The binder, an antibody Fv, covers a surface of bacterial xanthine phosphoribosyltransferase made largely of loops, with part of a helix and nearby strands alongside. Hydrophobic side chains, charged groups and exposed backbone lie close together there. All structures and outcomes described here are predictions from a structural model, and none has been verified by measurement.

Target sequence: MSTAKVRLEFHAISARLREMPLPEVDVVVGIARGGIVPAAMAAHQLGVPLVLLQINYRDDDNKPRRAAPELLGPLSFDPVGKRVLLVDDVSVTGATFSKAREILFGASITTLACKGRADLVLFPEIRTCVDWPWRVD

Starting binder: VH: QVQLQQPGSELVRPGASVKLSCKASGYTITDLGPHWVKQRPGQGLEWIGNIEPGLGKINYNEKFKRKATLTVDTSSNTAYMELSSLTSEDSAVYFCTVYSFLYWGQGTSVTVSS VL: DVVMTQTPLSLPVSLGDQASISCRSSQSLLSTDGENLLHWYLQKPGQSPKLLIYKASSLLSGVPDRFSGSGSGTDFTLKISRVEAEDLGVYFCSQVKHLPLTFGGGTKLEIK

Computed backbone of the complex, before any changes:
């Protein structure tokens, strides 16, 4: 029998984030849209600025292989010389993080996901769909 | 397409100031301000600093902290570097560059001559 | 400041030769994510520098595959498997991990 999605409350997510060995960073970059809330929570905890990054797959289909990084939307900080915490809610294959790393190629990047594959994962034990305490889609 | 336009040359007197322009097209300068790089004739490259309008931050190489002032003008989509108290040591080509040194202006040749 | 030391200062070659240019940093450029924050550029006379290789080994789109970059930490190498006339000029490395950002002194690739 399939149970409902795993429900996560803000307090559970915040507690995991507090226990996470977050690196020292200059900025938190949230991958819109799923990464907005967890990135804001991390940026608030770390006391650093938050920047959002939107990745557009249509524009990416036109790039040659090994293309130079291309902005898919406004980038409001310079990645050169920066330590970045790059945040998304779920990372299944890491493809979205890989595209973000190319856009941010001057930065030193640590990835954080609530679930899935990243350098840091809040809920590595959760393998099923999650009912988040937010709506961003 | 991202392009950075710089004037070709400036002839200035010792002790004066000069304001070098870097006009951006293909993106909005307030989203990402440039780095500025100095190259003396037959010499290597020196990083002067960069401006980050989105974070309200300007970073200077300590060597240039009292020499250079970086600004942006949103209405003209142009970044500026003002060099003050010019000496012959300031005669160089000055480049602006964005996106981790991916896009470069053509450079402005500054000549400080009496 | 991180000192970037390039060798050789001048590299005379014949067309078709392999070329190898070294860049050494006074501090590690390896970040915690396993990336090396070092870039390579070519500057031809009267032109601005052009990015060839980023993060030590990643070729920029449009750069011929006869170029390669390798190395980690403090020691880095740019290689050209078969030098062509369009490859002549001055090669620079830069580090983008530490402020102030710093460049190597350059290596002039020229016909002997």
């Amino acid at each position: 029998m399939s149970t409902a999605k795993v429900r996560l409350e803000f307090h559970a997510i915040s507690a995991r984030l507090r226990e996470m060995p977050l690196p020292e960073v200059d900025v938190v970059v949230g991958i819109a849209r799923g990464g907005i809330v967890p990135a804001a929570m991390a940026a608030h905890q770390l006391g650093v600025p938050l920047v959002l990054l939107q990745i557009n797959y249509r524009d990416d289909d036109n790039k040659p292989r090994r293309a130079a990084p291309e902005l898919l939307g406004p980038l409001s900080f310079d990645p050169v010389g920066k330590r970045v915490l790059l945040v998304d809610d779920v990372s299944v294959t890491g493809a979205t993080f890989s595209k973000a790393r190319e856009i941010l190629f001057g930065a030193s990047i640590t990835t954080l996901a609530c679930k899935g594959r990243a350098d840091l994962v809040l809920f590595p034990e959760i393998r099923t769909c999650v009912d988040w305490p937010w709506r961003v889609d | 397409q991202v392009q950075l336009q710089q004037p070709g040359s400036e002839l200035v007197r010792p002790g004066a100031s000069v304001k070098l322009s870097c006009k951006a097209s293909g993106y909005t300068i307030t989203d990402l301000g440039p780095h500025w790089v100095k190259q003396r004739p037959g010499q290597g490259l020196e990083w002067i600093g960069n401006i980050e309008p989105g974070l309200g931050k300007i970073n200077y190489n300590e060597k240039f902290k009292r020499k250079a002032t970086l600004t942006v003008d949103t209405s003209s989509n142009t970044a500026y570097m003002e060099l003050s108290s010019l000496t012959s040591e300031d005669s160089a080509v000055y480049f602006c560059t964005v996106y981790s040194f991916l896009y470069w202006g053509q450079g402005t040749s500054v000549t400080v001559s009496s | 400041d991180v000192v970037m030391t390039q060798t050789p200062l001048s590299l005379p070659v014949s067309l078709g030769d392999q070329a190898s240019i070294s860049c050494r940093s006074s501090q590690s450029l390896l970040s915690t994510d396993g990336e090396n924050l070092l870039h390579w550029y070519l500057q031809k006379p009267g032109q601005s520098p052009k990015l060839l290789i980023y993060k030590a080994s990643s070729l920029l789109s449009g750069v011929p595959d006869r170029f390669s970059g390798s190395g980690s930490g403090t020691d880095f190498t740019l290689k050209i498997s078969r030098v062509e006339a369009e490859d002549l000029g001055v090669y620079f490395c830069s580090q983008v991990k530490h402020l102030p950002l710093t460049f190597g002194g350059g290596t002039k690739l020229e016909i002997k």

Residues are numbered sequentially along each chain, not by an antibody scheme. Binder residues are marked heavy or light, and all others belong to the target. Each mutant is built on and compared with the template, the best design so far.

## Mutant 1: CDR-L1

In terms of predicted binding, light p.Thr32Val is neither a gain nor a loss. Threonine only grazes target Ser108 and Thr110, and the similarly sized valine brushes these and Ile109. The hydroxyl seems to contribute little in this setting. The starting design remains the template.

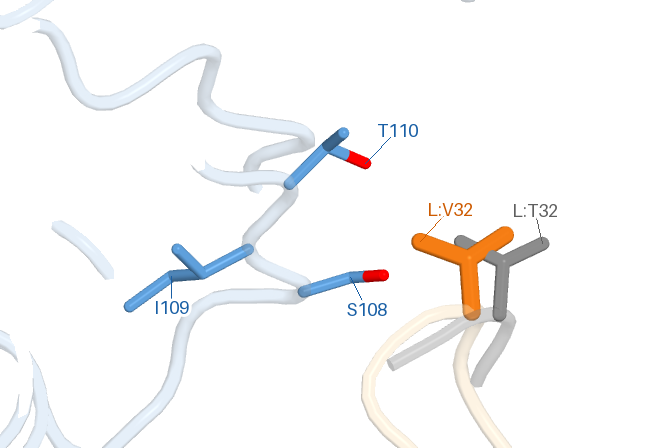
Light p.Thr32Val beside target Ser108, Ile109 and Thr110, with the old side chain gray, the new one orange and target residues blue. These views use one predicted model apiece and draw its polar contacts as dashes; the text counts only contacts that most of the models share.

## Mutant 2: CDR-H2 and CDR-L3

In the heavy p.Leu55Gly / light p.Val96Asn mutant, the modelled hold on the target is weaker. Glycine gives up the leucine's packing against target Pro49 and Phe77. Asparagine meets Gly106 but loses the valine's contact with Val80 and backbone hydrogen bond with Gly81. Lost hydrophobic contact is a plausible cause, though either swap could be responsible.

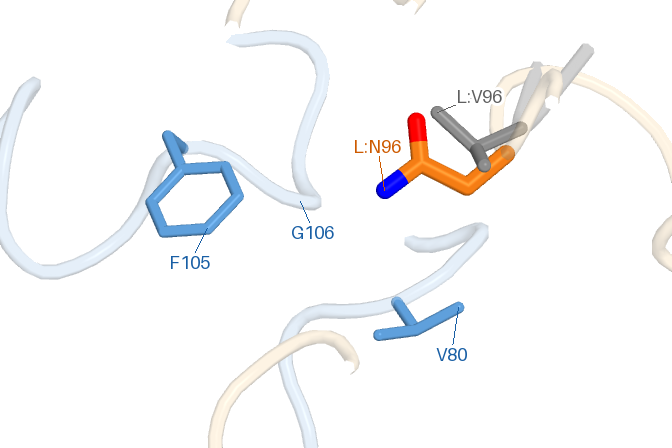
Light p.Val96Asn with target Val80, Phe105 and Gly106.

## Mutant 3: CDR-H1

If heavy p.Leu32Tyr is made, the binder is predicted to bind far worse. Leucine rests against target Asp78, whereas the tyrosine mutant cannot be placed reliably on the target. The aromatic ring may be too bulky for this spot.

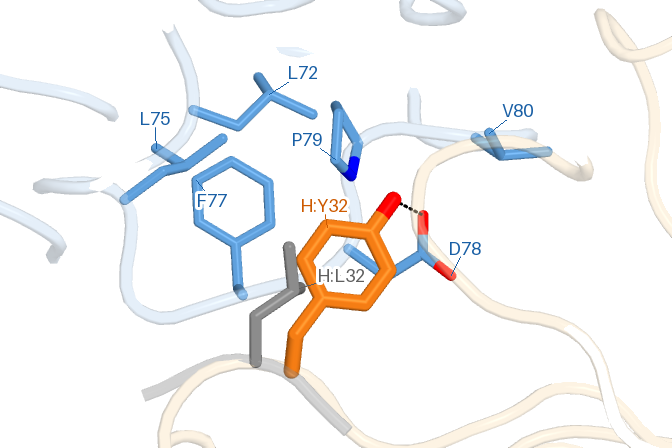
Heavy p.Leu32Tyr near target Leu75, Phe77, Asp78 and Pro79.

## Mutant 4: CDR-H2

With heavy p.Glu52Lys in place, binding is expected to fall sharply. Glutamate forms a salt bridge with target Lys82 and a hydrogen bond to the Asp78 backbone. Lysine would put like charges together, a likely explanation, although the mutant's binding position is too uncertain to confirm it.

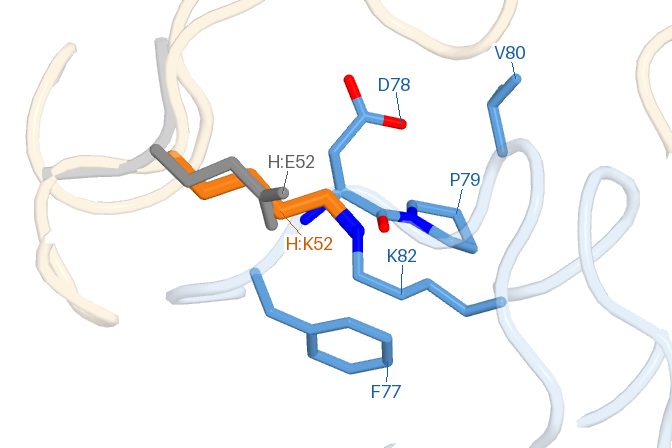
Heavy p.Glu52Lys laid onto the template's pose, near target Phe77, Asp78 and Lys82.

## Mutant 5: CDR-L1 and CDR-L2

The light p.Glu35Asn / light p.Leu60Ala pair is neutral for predicted affinity. Light position 35 has no lasting contact before or after. Alanine trades the leucine's packing on target Ala68 for a faint touch on Arg66, and light Ser61 lets go of Arg66 and Ala67. New packing elsewhere, on Pro69 and Arg101, may compensate. Neither swap is kept.

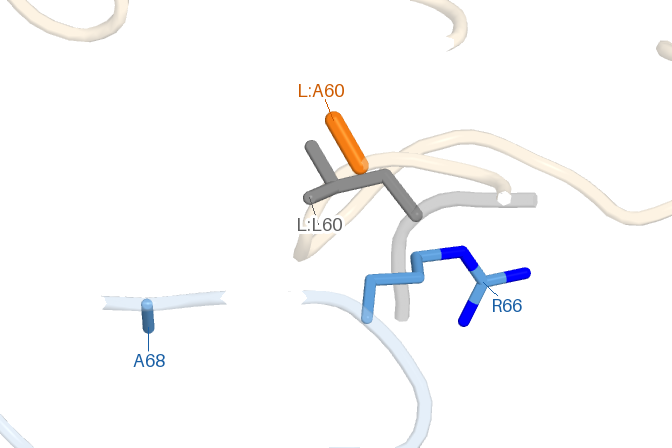
Light p.Leu60Ala with target Arg66 and Ala68.

## Mutant 6: CDR-L3

In terms of predicted binding, light p.Leu99Tyr is an improvement over the template. Leucine makes no consistent contact, while tyrosine lies against target Gly81 and hydrogen-bonds to Lys82 and the Val80 backbone. Its longer reach and polar tip appear to suit this exposed loop. Heavy Tyr99, a separate residue, also gains contacts with Asp78 and Pro79, although heavy His35 loses its hydrogen bond to Asp78. This mutant becomes the template.

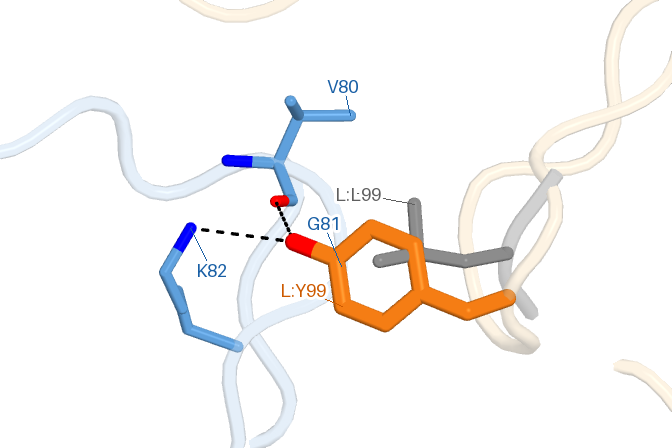
Light p.Leu99Tyr with target Val80, Gly81 and Lys82.

## Mutant 7: CDR-L1 and CDR-L2

In the light p.Thr32Gln / light p.Leu59Asp mutant, the computed hold is weaker. Both positions go from glancing to firmer contact: glutamine hydrogen-bonds to target Thr110, and aspartate sits against Arg66. However, heavy Tyr99 loses its hydrogen bonds to Asp78 and Ile103 and its packing on Pro79. Gains at the rim apparently fail to cover losses at the centre.

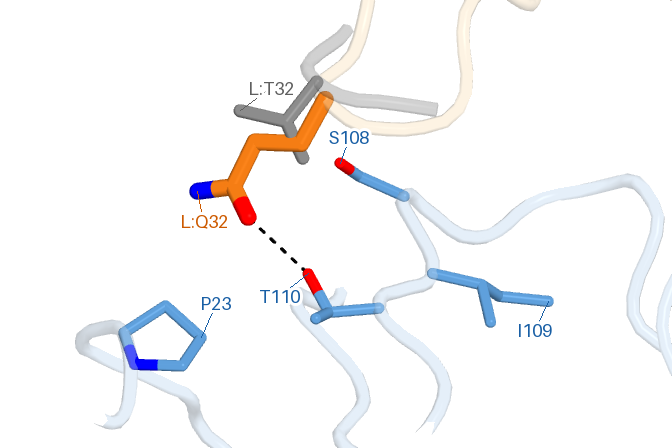
Light p.Thr32Gln with target Pro23, Ser108, Ile109 and Thr110.

## Mutant 8: CDR-L2

If light p.Ser61Glu is made, the binder is expected to bind worse. Serine skims target Ala67 and Ala68, and glutamate settles against Ala67 without forming a salt bridge. Meanwhile heavy Tyr99 comes off Pro79 and Phe105, and heavy Ser100 loses its backbone hydrogen bond to Asp78. The local contacts do not explain these distant losses.

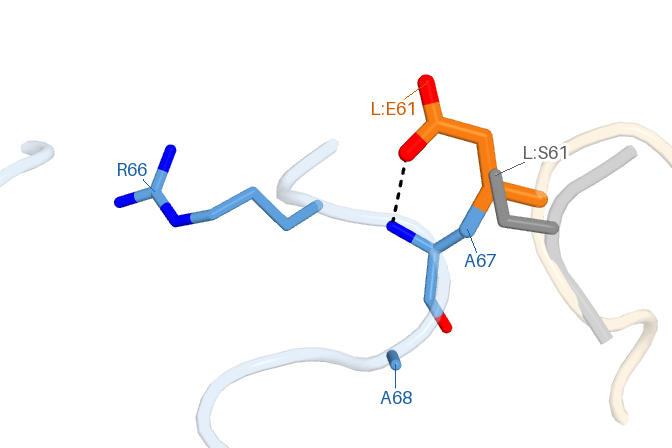
Light p.Ser61Glu with target Arg66, Ala67 and Ala68.

## Mutant 9: CDR-H1

Once heavy p.Leu32Phe is introduced, binding is expected to drop steeply. The leucine packs against target Asp78, but with phenylalanine no dependable complex emerges. Tyrosine behaves the same way here, which points to the ring's size or shape rather than the hydroxyl.

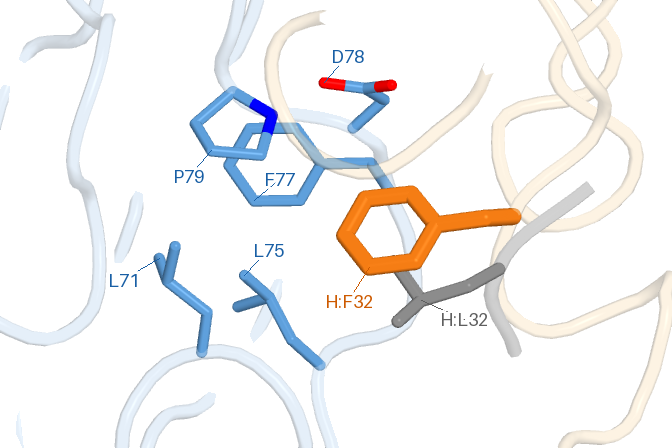
Heavy p.Leu32Phe near target Leu71, Leu75, Phe77 and Asp78.

## Mutant 10: CDR-L1 and CDR-L3

The light p.Ser31Asn / light p.Tyr99Leu pair greatly reduces predicted affinity. Asparagine meets target Ser108 more fully than serine does, but the return to leucine removes the tyrosine's contacts with Val80, Gly81 and Lys82. Heavy Tyr99 also loses contacts with Asp78 and Pro79. Mutant 6 suggests that the reversion accounts for part of the drop, while the asparagine's share is unknown.

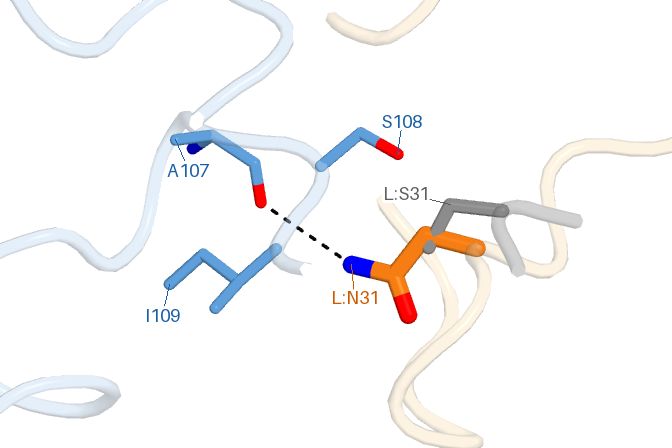
Light p.Ser31Asn with target Ala107, Ser108 and Ile109.

## Mutant 11: CDR-H1 and CDR-L3

For modelled binding, heavy p.Asp31Ser / light p.Val96Ile is a step backward. Heavy position 31 loses its backbone hydrogen bond with target Phe77 and now only brushes that loop. Isoleucine keeps the packing on Val80 and reaches Gly106, but the backbone bond with Gly81 disappears. Side-chain swaps can disturb main-chain pairing, which may be the cost here.

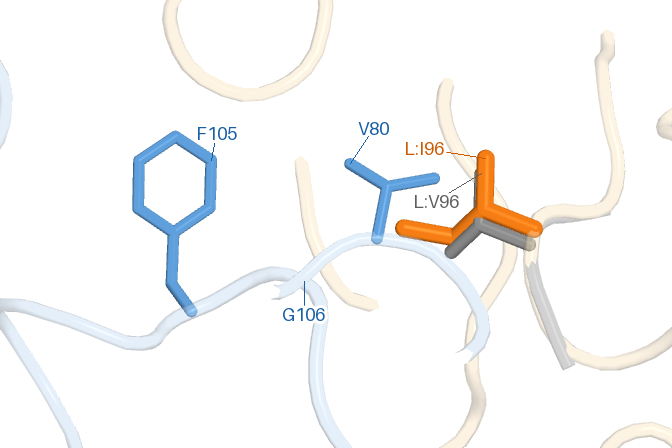
Light p.Val96Ile with target Val80, Phe105 and Gly106.

## Mutant 12: CDR-H2 and CDR-L3

In the heavy p.Gly54Gln / light p.Leu101Trp mutant, the predicted grip is weaker. Glutamine packs against target Ser76, which glycine hardly reaches, and tryptophan adds Gly81 to the leucine's contact with Val80. Yet heavy Glu52 and heavy Tyr99 lose hydrogen bonds to Asp78, and heavy Leu55 leaves Phe77. The added bulk may displace existing contacts.

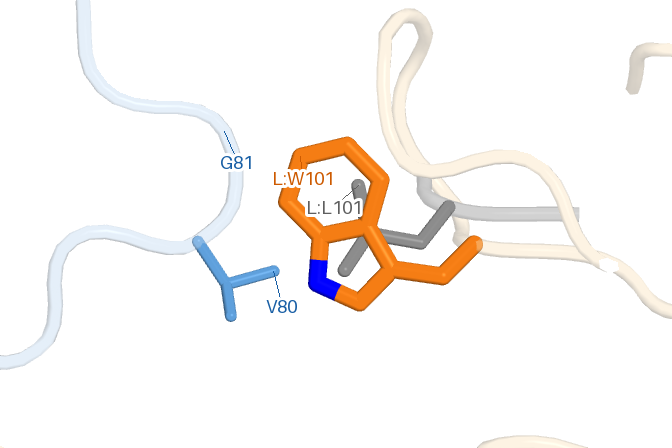
Light p.Leu101Trp with target Val80 and Gly81.

## Mutant 13: CDR-H3 and CDR-L1

If heavy p.Leu102Val / light p.Ser31Ala is made, the binder is predicted to bind worse. Valine retains the contact with target Phe105 and adds Pro69, while alanine sits more firmly on Ser108 than serine does. Neither looks harmful locally. The cost may lie elsewhere, as heavy Asp31 loses its backbone bond with Phe77 and heavy Tyr99 loses contacts with Asp78 and Pro79.

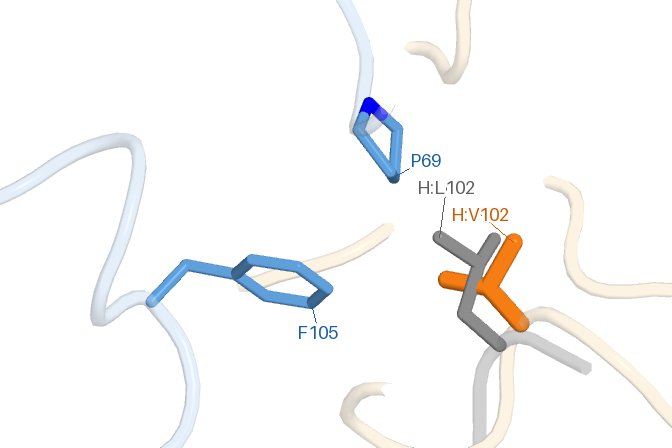
Heavy p.Leu102Val with target Pro69 and Phe105.

## Mutant 14: CDR-H2 and CDR-L2

With heavy p.Gly54His / light p.Leu60Phe, binding is expected to decrease. Histidine, like glycine, only grazes target Ser76, while phenylalanine reaches Glu102 from a previously unengaged position. The binder shifts on the target, and heavy Leu55 comes away from Pro49 and Phe77. That shift probably costs more than the new contacts supply.

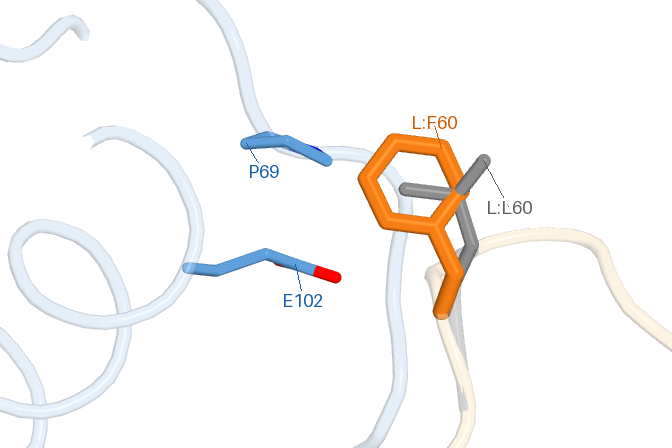
Light p.Leu60Phe with target Pro69 and Glu102, the old binder laid onto the new pose.

## Mutant 15: CDR-L1 and the light framework

The light p.Leu37Tyr / light p.Tyr54Leu pair sharply reduces computed affinity. In the template, the leucine lies along target Gly106, Ala107 and Ser108, and the tyrosine rests on Phe105. The mutant has no trustworthy placement. Crowding at the first site or loss of aromatic packing at the second could be the cause.

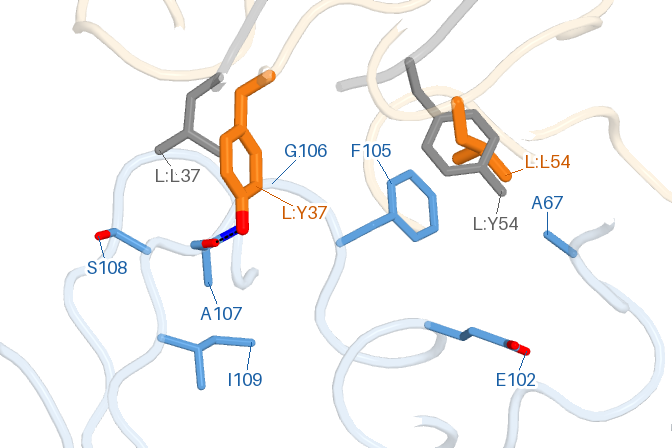
Light p.Leu37Tyr / light p.Tyr54Leu near target Glu102, Phe105, Gly106, Ala107 and Ser108.

## Mutant 16: CDR-H3 and CDR-L1

In terms of predicted binding, heavy p.Ser100Thr / light p.Asp33Val is a large step backward. The serine hydrogen-bonds with target Asp78, Val80 and Phe105, and the aspartate pairs with Arg101 and bonds to the Ile109 backbone. The mutant's contacts cannot be read with confidence. Threonine's extra methyl may crowd a snug site, and valine cannot form a salt bridge, but the effects are not separable.

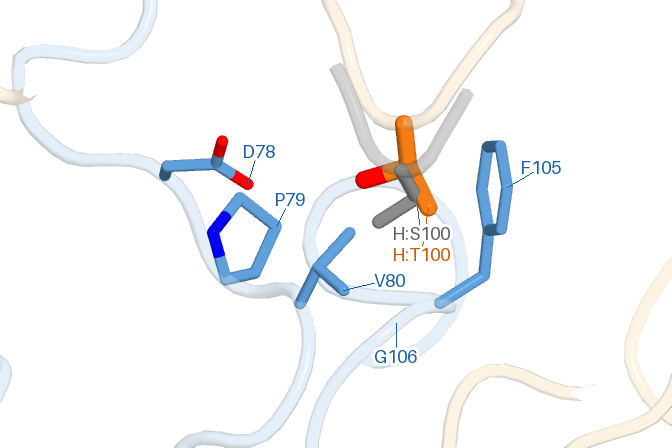
Heavy p.Ser100Thr near target Asp78, Val80 and Phe105.

## Mutant 17: CDR-H2

In the heavy p.Glu52Asp / heavy p.Gly56Asp mutant, the modelled hold is stronger. Heavy Asp52 keeps the salt bridge with target Lys82 and the bond to the Asp78 backbone, and adds packing on Phe77. Heavy Gly54 gains a backbone hydrogen bond with Ser76, although heavy Ser100 loses contact with Val80. The shorter acid may draw the loop closer. Heavy position 56 makes no stable contact either way but could influence loop shape, so neither swap earns sole credit. Both are kept.

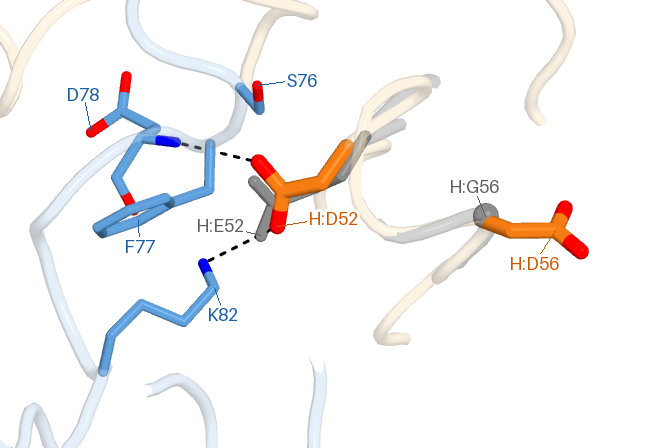
Heavy p.Glu52Asp / heavy p.Gly56Asp with target Ser76, Phe77, Asp78 and Lys82.

## The resulting design

Mutant 17 is the best overall, carrying heavy p.Glu52Asp / heavy p.Gly56Asp / light p.Leu99Tyr. It is predicted to bind far better than the starting design, with moderate confidence in the modelled interface.

Final binder: VH: QVQLQQPGSELVRPGASVKLSCKASGYTITDLGPHWVKQRPGQGLEWIGNIDPGLDKINYNEKFKRKATLTVDTSSNTAYMELSSLTSEDSAVYFCTVYSFLYWGQGTSVTVSS VL: DVVMTQTPLSLPVSLGDQASISCRSSQSLLSTDGENLLHWYLQKPGQSPKLLIYKASSLLSGVPDRFSGSGSGTDFTLKISRVEAEDLGVYFCSQVKHYPLTFGGGTKLEIK

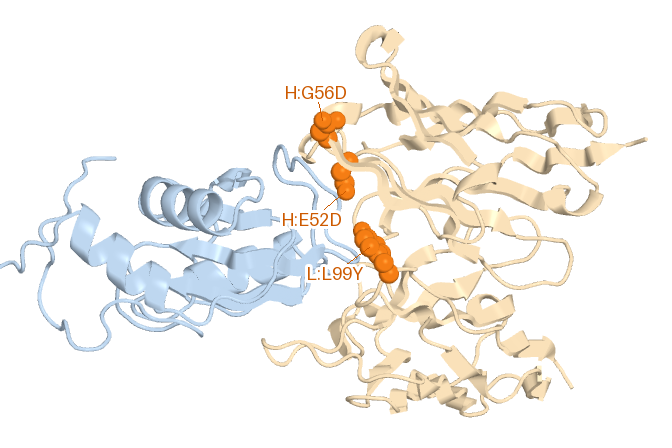
The whole final complex, with the target pale blue, the binder pale orange and side chains that differ from the start as orange spheres.

## What this target wants

The predictions favor a binder that holds the target stretch from Ser76 to Lys82 together with Phe105. Heavy Tyr99 and heavy Ser100 span the two. Around target Lys82, they favor tyrosine at light 99 and an acid at heavy 52, with aspartate doing best in company with heavy Asp56.

Aliphatic side chains supply much of the favored packing: heavy Leu32 on target Leu71 and Asp78, heavy Leu55 on Pro49 and Phe77, light Val96 and light Leu101 on Val80, and light Leu37 along Gly106 to Ser108. Light Tyr54 covers Phe105, while light Asp33 and light Lys55 complement the charges of Arg101 and Glu102.

The predictions argue against aromatic rings at heavy 32, lysine at heavy 52 and glutamate at light 61. Enlarging heavy Gly54 or replacing light Val96 also fares poorly, though only paired swaps test this. Above all, they favor preserving the central contacts, since new contacts at the rim repeatedly fail to make up for loosening heavy Tyr99.